The starting design was a nanobody (VHH) modeled against a GIY-YIG nuclease family protein from Candidatus Coatesbacteria.

Target sequence: MLSKTLFNMTPPIINYYTDPDEFTDALKGKRGFYILLVEVSKNAEIRYMKGEMSVNSGFYIYIGSAMATLSGRVSRYIRGPENIHWHIDRLLLYSKVNKIVAVPSDRRLECRVAQFIGGILGWSSGVAGFGSTDCGCPSHLFFISNKGLIEKLLKEEIWRGIDYFPEEIFCLSY

Starting nanobody: QVQLVESGGGLVQVGGSLRLSCVVSGSTFSLQNVGWYRQAPGKRREMVADIYASGFTDYAGSVKGRFTISRDNAKKTSYLQMNNVKPEDTGVYYCRLGIFPSYWGQGTQVTVSS

Predicted structure:
């Protein structure tokens, strides 16, 4: 029943990488959104627009957009921030990126993903206003207790929640 | 003045069962996530289970299939049902409410004996 499977709800093939160059090469010519697993090693104070906030140590999920190129955007997280442009750049001064998940899409899905994550985890898990000053989302940065939660979401929940089923996604783990 | 009180800890035989409770006051409990953590002597506090305001649950690999987290929003209470306990489950169990900020209880001791 091949035509019935064209309405498929199957999770994507996950391509796993440990080599940043192979990961970046696989993303060449692609655009979409990405998810970072960020580890904050110590409680930190982050200057945030016209204020500051405390960020507890632990693991976080950050959702970002790369509608120009995925490879260009994710490469700055692989090498570390050299220039401070976004909220995430400021956070990375106090943290490490443990995992990058890149999702090809011609649709702008980053806010839909953030809305789904906020619905699952609750907006109280989100760092208010982080990464979302130009959109209506309360936050694009969410605390998680279990770093394995990102893998569970990718395999089970997220695709139906955002009504988008890519054929494949790309995951870099350090 | 958010307060969390854990109870239900004690001595339990290997393979046995125990139910922990975390009663919360001073918050809008139904809107907040609840986590259970444990700490053995000389070790870091580790995540055991989460239940999100949505009802979504998540577990550490070491307890998946043996422990069940739940919540009763009317009673502002979370439960951790511990089944088929093992010696490595020994420790002080803490509940956590919320993230920004987080509130913690004082903990309840669980000791698994053979």

All complexes were modeled, and the binding outcomes drawn from them are predictions rather than measurements. Residues are numbered sequentially along each chain, not by an antibody scheme.

The nanobody's CDR2 lay over a largely hydrophobic patch, with Y52 against target L121, S54 against target I120, and F56 across target I120, L149, K152 and E157. In CDR3, I99 and F100 covered a second patch around target S125 and F143. Hydrogen bonds linked binder N33 to target L121 and S125, binder Y37, D50 and R96 to target S145, and binder T57 and D58 to target K152 and N146, respectively. Framework residue M47 rested on target S145 and N146.

## Round 1: I99L

The CDR3 substitution I99L came out behind the starting design in the prediction. Isoleucine had contacted target S125 and F143, with a backbone hydrogen bond to target N56, whereas the leucine variant could not be placed reliably. The two residues are the same size, so the position of the branch probably mattered.

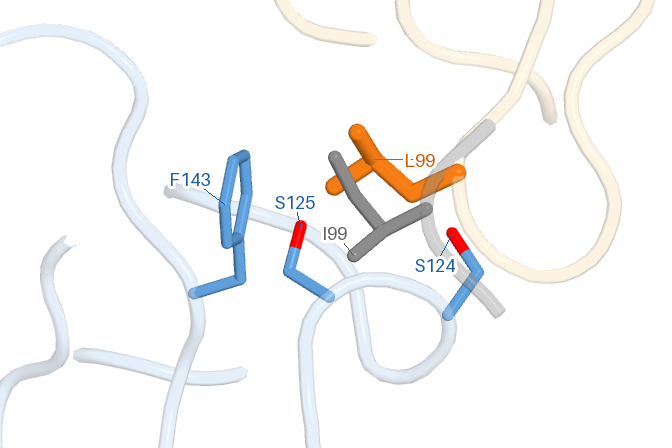
I99L beside target S124, S125 and F143, with the old side chain gray, the new one orange and target residues blue. Only one of the repeated predictions is pictured each time, with dashes for its possible hydrogen bonds; some don't hold up in repeat predictions, and the text doesn't count them.

## Round 2: I99V

I99V was predicted to strengthen binding, and the variant became the current lead. Valine kept the contacts with target S125 and F143, though the backbone bond to target N56 disappeared. It branches at the beta carbon like isoleucine but is one carbon smaller, which suggested that a compact, branched group suited this spot.

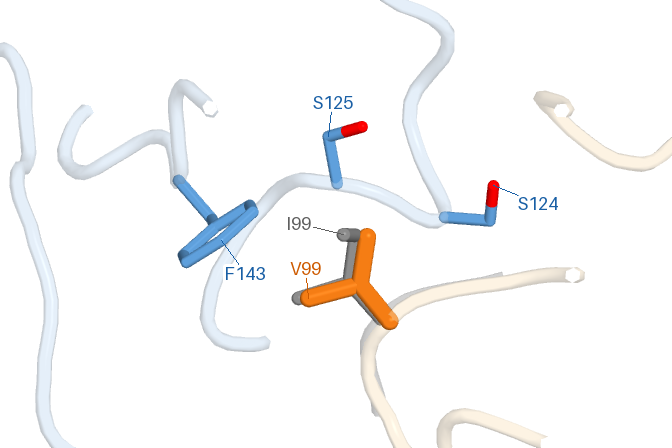
I99V with target S124, S125 and F143.

## Round 3: F100L

F100L, at the next CDR3 position, gave a large predicted loss against the current lead. The phenyl ring had spanned target N56, Y60, S125, G126 and V127, and without it the model found no dependable binding arrangement. Leucine is also hydrophobic, but presumably could not replace that broad, flat face.

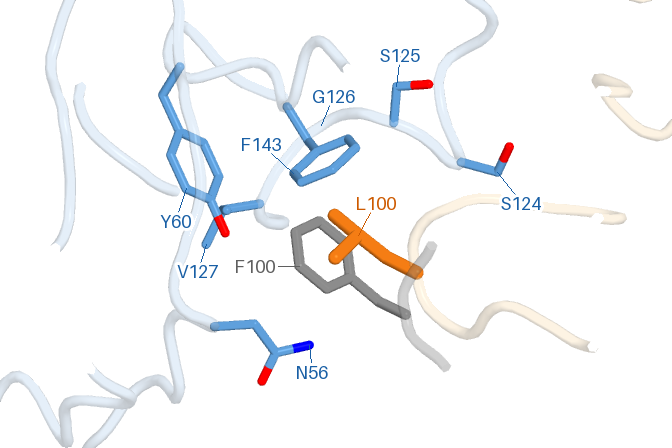
F100L among target N56, Y60, S125, G126, V127 and F143.

## Round 4: N33H

In CDR1, N33H was far inferior by the score. Asparagine had hydrogen-bonded to target S125 and the backbone of target L121. A rigid imidazole may have presented its polar atoms at unsuitable angles, although the variant's placement was too uncertain to confirm this.

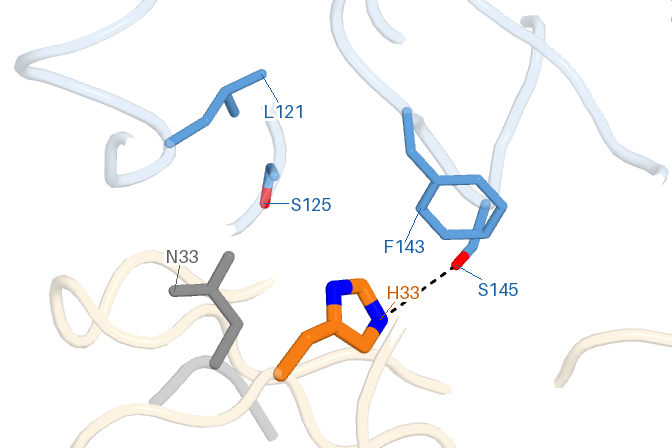
N33H near target L121, S125, F143 and S145.

## Round 5: R96F

R96F, at the base of CDR3, was predicted to weaken binding greatly. Arginine had donated a hydrogen bond to target S145, which a phenyl ring cannot do. No convincing complex emerged, perhaps because a bulky nonpolar group had entered a polar cluster.

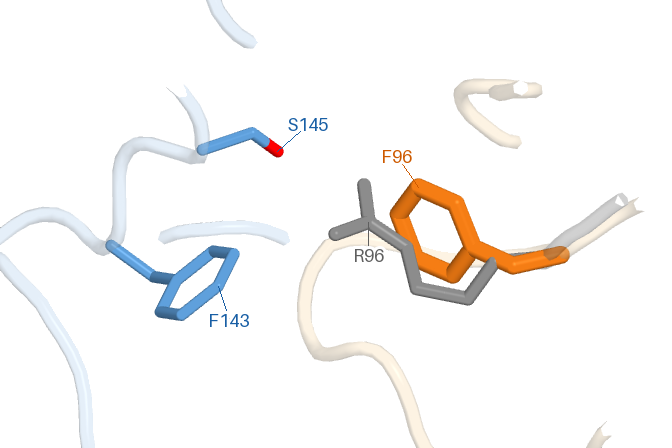
R96F, laid onto the earlier design's pose, with target F143 and S145.

## Round 6: S54L

The binder's CDR2 substitution S54L came out far behind in the prediction. Serine had sat against target I120 and hydrogen-bonded to its backbone. Leucine removed the hydroxyl and added bulk, and either change could explain why the variant had no well-defined placement.

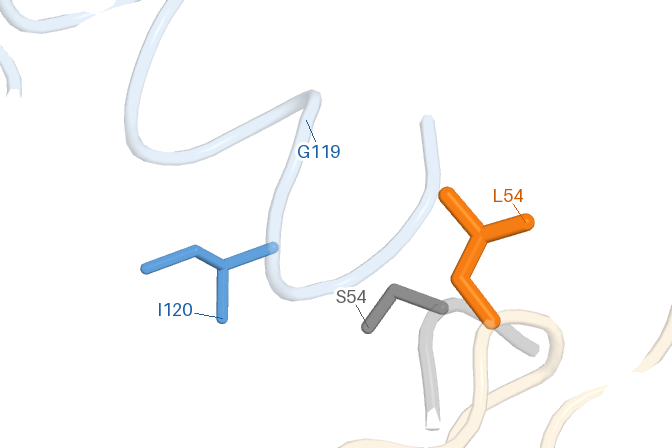
Binder S54L next to target G119 and I120.

## Round 7: V99A

A large predicted loss followed V99A, so valine stayed. Its methyl groups had supplied packing against target S125 and F143, and the alanine variant could not be positioned with confidence. Together with the isoleucine and leucine results, this pointed to a narrow preference in size and shape.

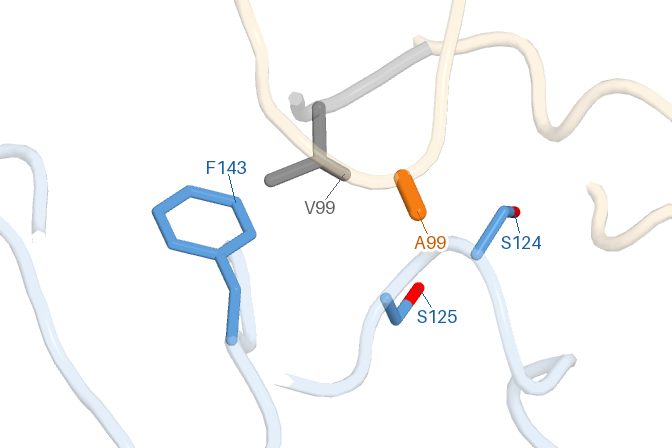
V99A, superimposed on the earlier design's pose, with target S124, S125 and F143.

## Round 8: Y52V

Y52V in CDR2 was far inferior to the current lead by the score. Tyrosine had leaned on target L121, while the valine variant yielded no trustworthy complex. The short side chain probably could not fill the space that the ring had occupied.

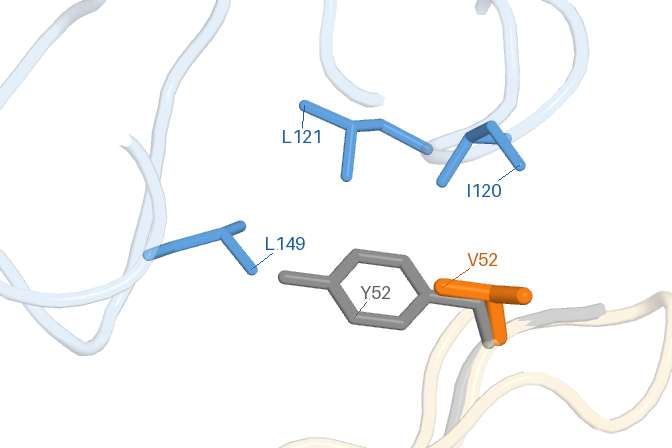
Y52V, laid onto the earlier design's pose, with target I120, L121 and L149.

## Round 9: F100Q

F100Q was predicted to weaken binding and was not kept. Glutamine still touched target N56 but lost target Y60, S125, G126 and V127, consistent with a need for a ring here. The contacts did not explain why it cost less than leucine had.

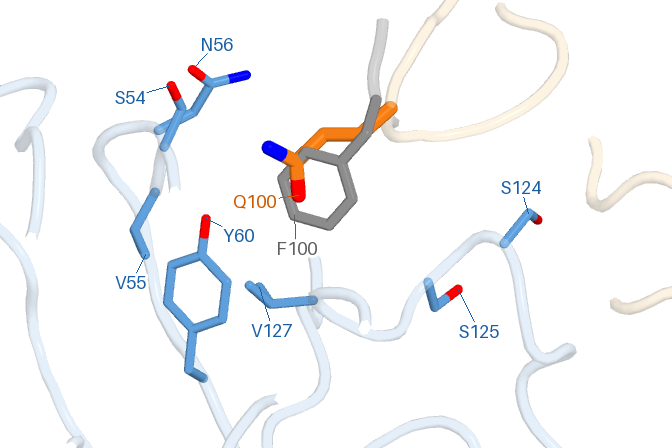
F100Q with target residues including N56, Y60, S125 and V127.

## Round 10: N33R, A53P, F56L

Together, N33R, A53P and F56L produced a large predicted gain, and all three joined V99 in the current lead.

Binder R33 kept the hydrogen bond to target S125 and gave up the one to L121. Its longer side chain bonded to target S145 and the F143 backbone, and also lay against F143. In CDR2, A53 had made no consistent contact, whereas proline met target L121 and G122 and may have stiffened the loop. Binder L56 retained target L149 and K152 but no longer reached I120 or E157.

Elsewhere, binder Q32 gained a hydrogen bond to target S124, binder Y52 reached target L149, and binder D58 settled against target N146. The bond from binder Y37 to target S145 was lost, as was a salt bridge from binder D58 to target K152. This round alone could not apportion credit among the substitutions.

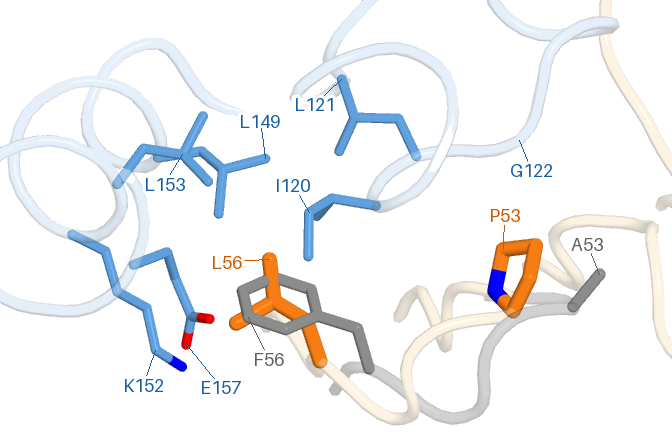
F56L and A53P with target I120, L121, G122, L149, K152 and E157.

## Round 11: P53A, S54L, G98L

The combination of P53A, S54L and G98L fell far behind the new lead in the prediction, with no reliable binding arrangement. It removed the proline against target L121 and G122 and the hydroxyl at target I120, and added bulk where binder G98 had only grazed target S124. S54L had been harmful alone, so the effect of G98L remained unknown.

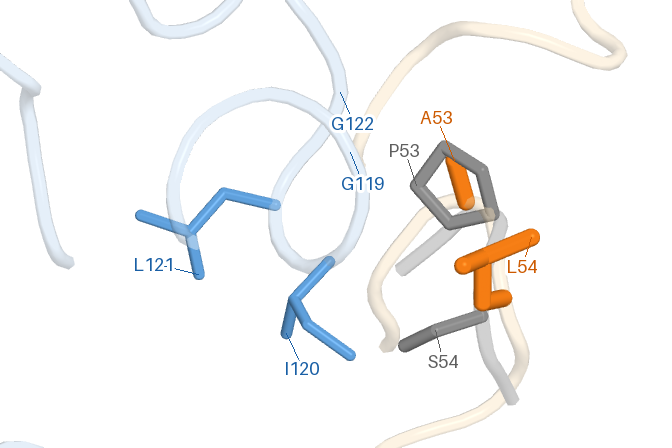
Binder P53A and S54L beside target G119, I120, L121 and G122.

## Round 12: P53A, L56F, V99I

Restoring three starting residues through P53A, L56F and V99I was predicted to weaken binding sharply. The replaced side chains had touched target L121 and G122, L149 and K152, and S125 and F143, respectively. Only binder R33 still differed from the start, and it was evidently not enough to give a well-defined complex.

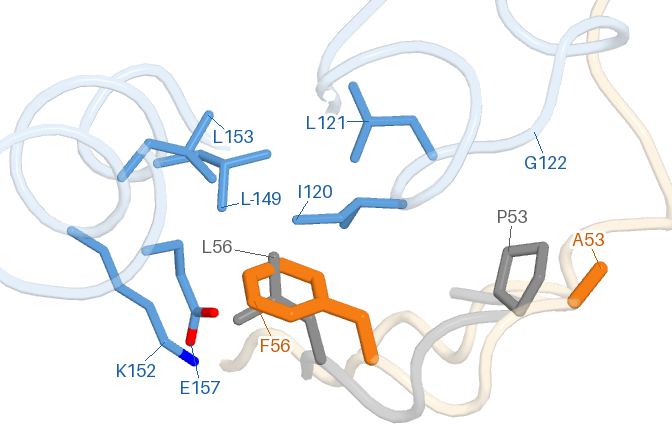
L56F and P53A with target I120, L121, G122, L149, K152 and E157.

## Round 13: R33H, S54L, V99R

R33H, S54L and V99R were jointly far inferior by the score, and the variant's placement was unresolved. Histidine replaced an arginine bonded to target S125, F143 and S145, leucine replaced the serine at target I120, and a long, charged side chain replaced the valine against target F143. Any of these could have contributed.

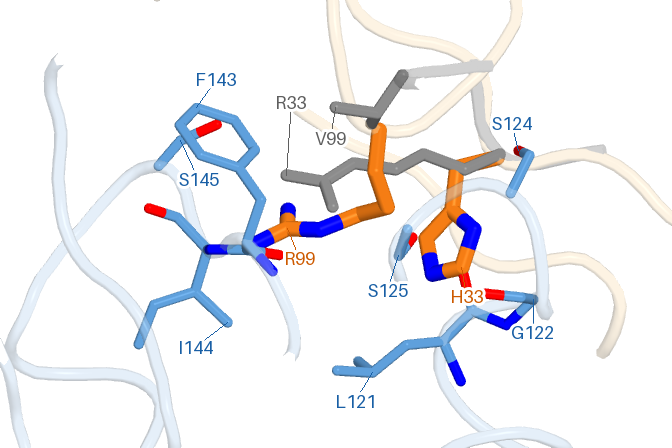
V99R and R33H, laid onto the earlier design's pose, with target L121, S124, S125, F143 and S145.

## Round 14: P53A

On its own, P53A caused a large predicted loss. Packing against target L121 and G122 vanished, along with the contact between binder M47 and target N146. New backbone hydrogen bonds from binder A53 and S54 to target I120 did not compensate. This isolated proline as important to the current lead, plausibly through both packing and loop rigidity, and its removal may account for much of rounds 11 and 12.

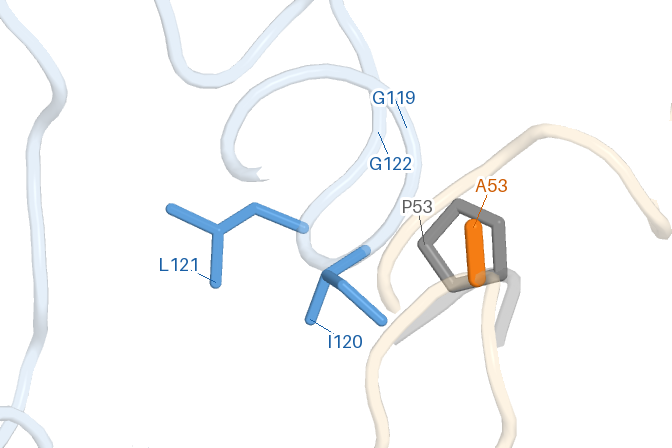
P53A against target G119, I120, L121 and G122.

## Round 15: Y52F

Y52F came out ahead in the prediction and was carried into the current lead. Both rings contacted target L121 and L149, so the contacts alone did not explain the gain. Tyrosine's hydroxyl had shown no hydrogen bond to the target, and removing it may have lowered the cost of burying the ring between two leucines.

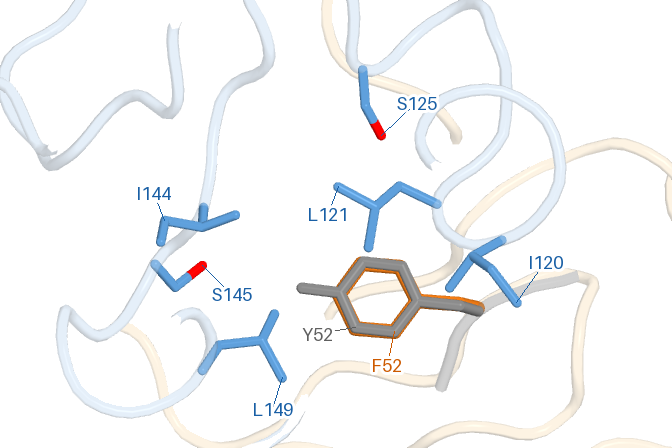
Y52F with target I120, L121, S125, I144, S145 and L149.

## Round 16: F52A

F52A was predicted to weaken binding greatly. Alanine still touched target L121 but fell short of L149. Binder M47 and D58 each lost an interaction with target N146, and binder F100 left target F143. New contacts from binder D50 to target S145 and binder F100 to target S124 did not offset this, suggesting that the ring helped seat the wider interface.

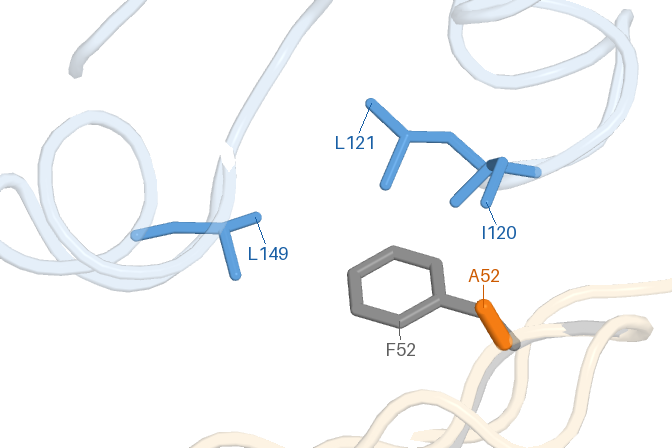
F52A near target I120, L121 and L149.

## Round 17: F52P

By the score, F52P was far inferior to the current lead. Proline likewise kept target L121 and lost L149. Binder R33 lost its packing with target F143, binder M47 left target N146, and binder D50 touched target S145 without its hydrogen bond. Though useful one position along, proline apparently lacked the reach needed here.

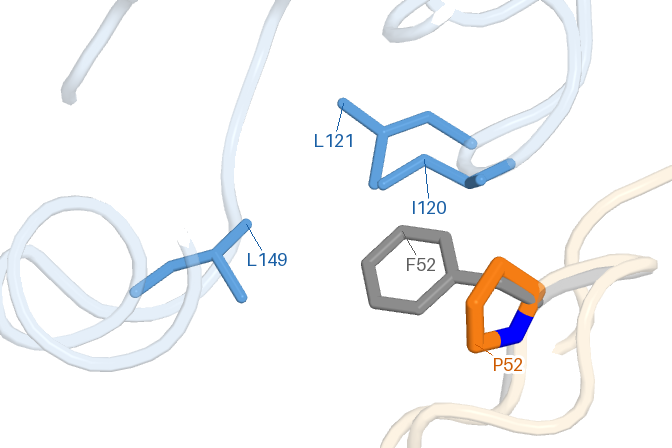
F52P near target I120, L121 and L149.

## The resulting design

The best design was the lead from round 15, carrying N33R, Y52F, A53P, F56L and I99V. It came out far ahead of the start in the prediction, and its interface was modeled with confidence.

Final nanobody: QVQLVESGGGLVQVGGSLRLSCVVSGSTFSLQRVGWYRQAPGKRREMVADIFPSGLTDYAGSVKGRFTISRDNAKKTSYLQMNNVKPEDTGVYYCRLGVFPSYWGQGTQVTVSS

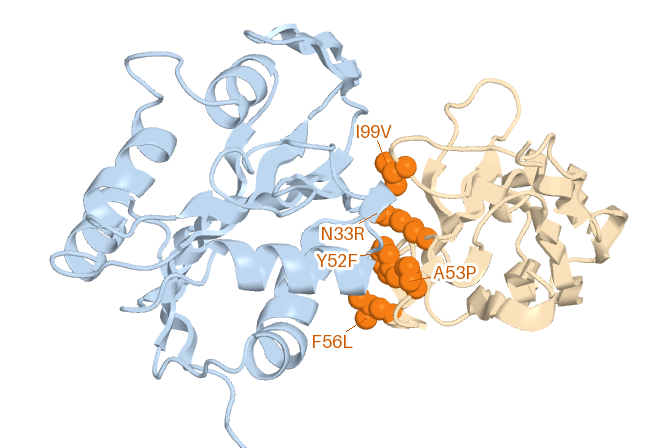
The whole final complex, with the target pale blue, the binder pale orange and side chains that differ from the start as orange spheres.

## What this target wants from a binder

Over target I120, L121, G122 and L149, the predictions favored a closely fitted CDR2: an aromatic ring at 52, preferably phenylalanine, proline at 53, and a small hydrogen-bonding serine at 54. Over target S125 to V127 and F143, they favored compact, beta-branched valine at binder position 99 and a phenyl ring at 100.

Polar contacts completed the interface, with binder R33 bonding to target S125 and the F143 backbone, and binder Q32, D50 and D58 to target S124, S145 and N146, respectively. Binder R33 and L56 belonged to the favored combination, but neither was tested alone. Arginine was preferred to phenylalanine at binder position 96, although it was not among the final contacts.

The predictions argued against removing the rings at binder positions 52 and 100, trading proline 53 for alanine, placing leucine at 54 or histidine at 33, and making residue 99 either larger or smaller than valine.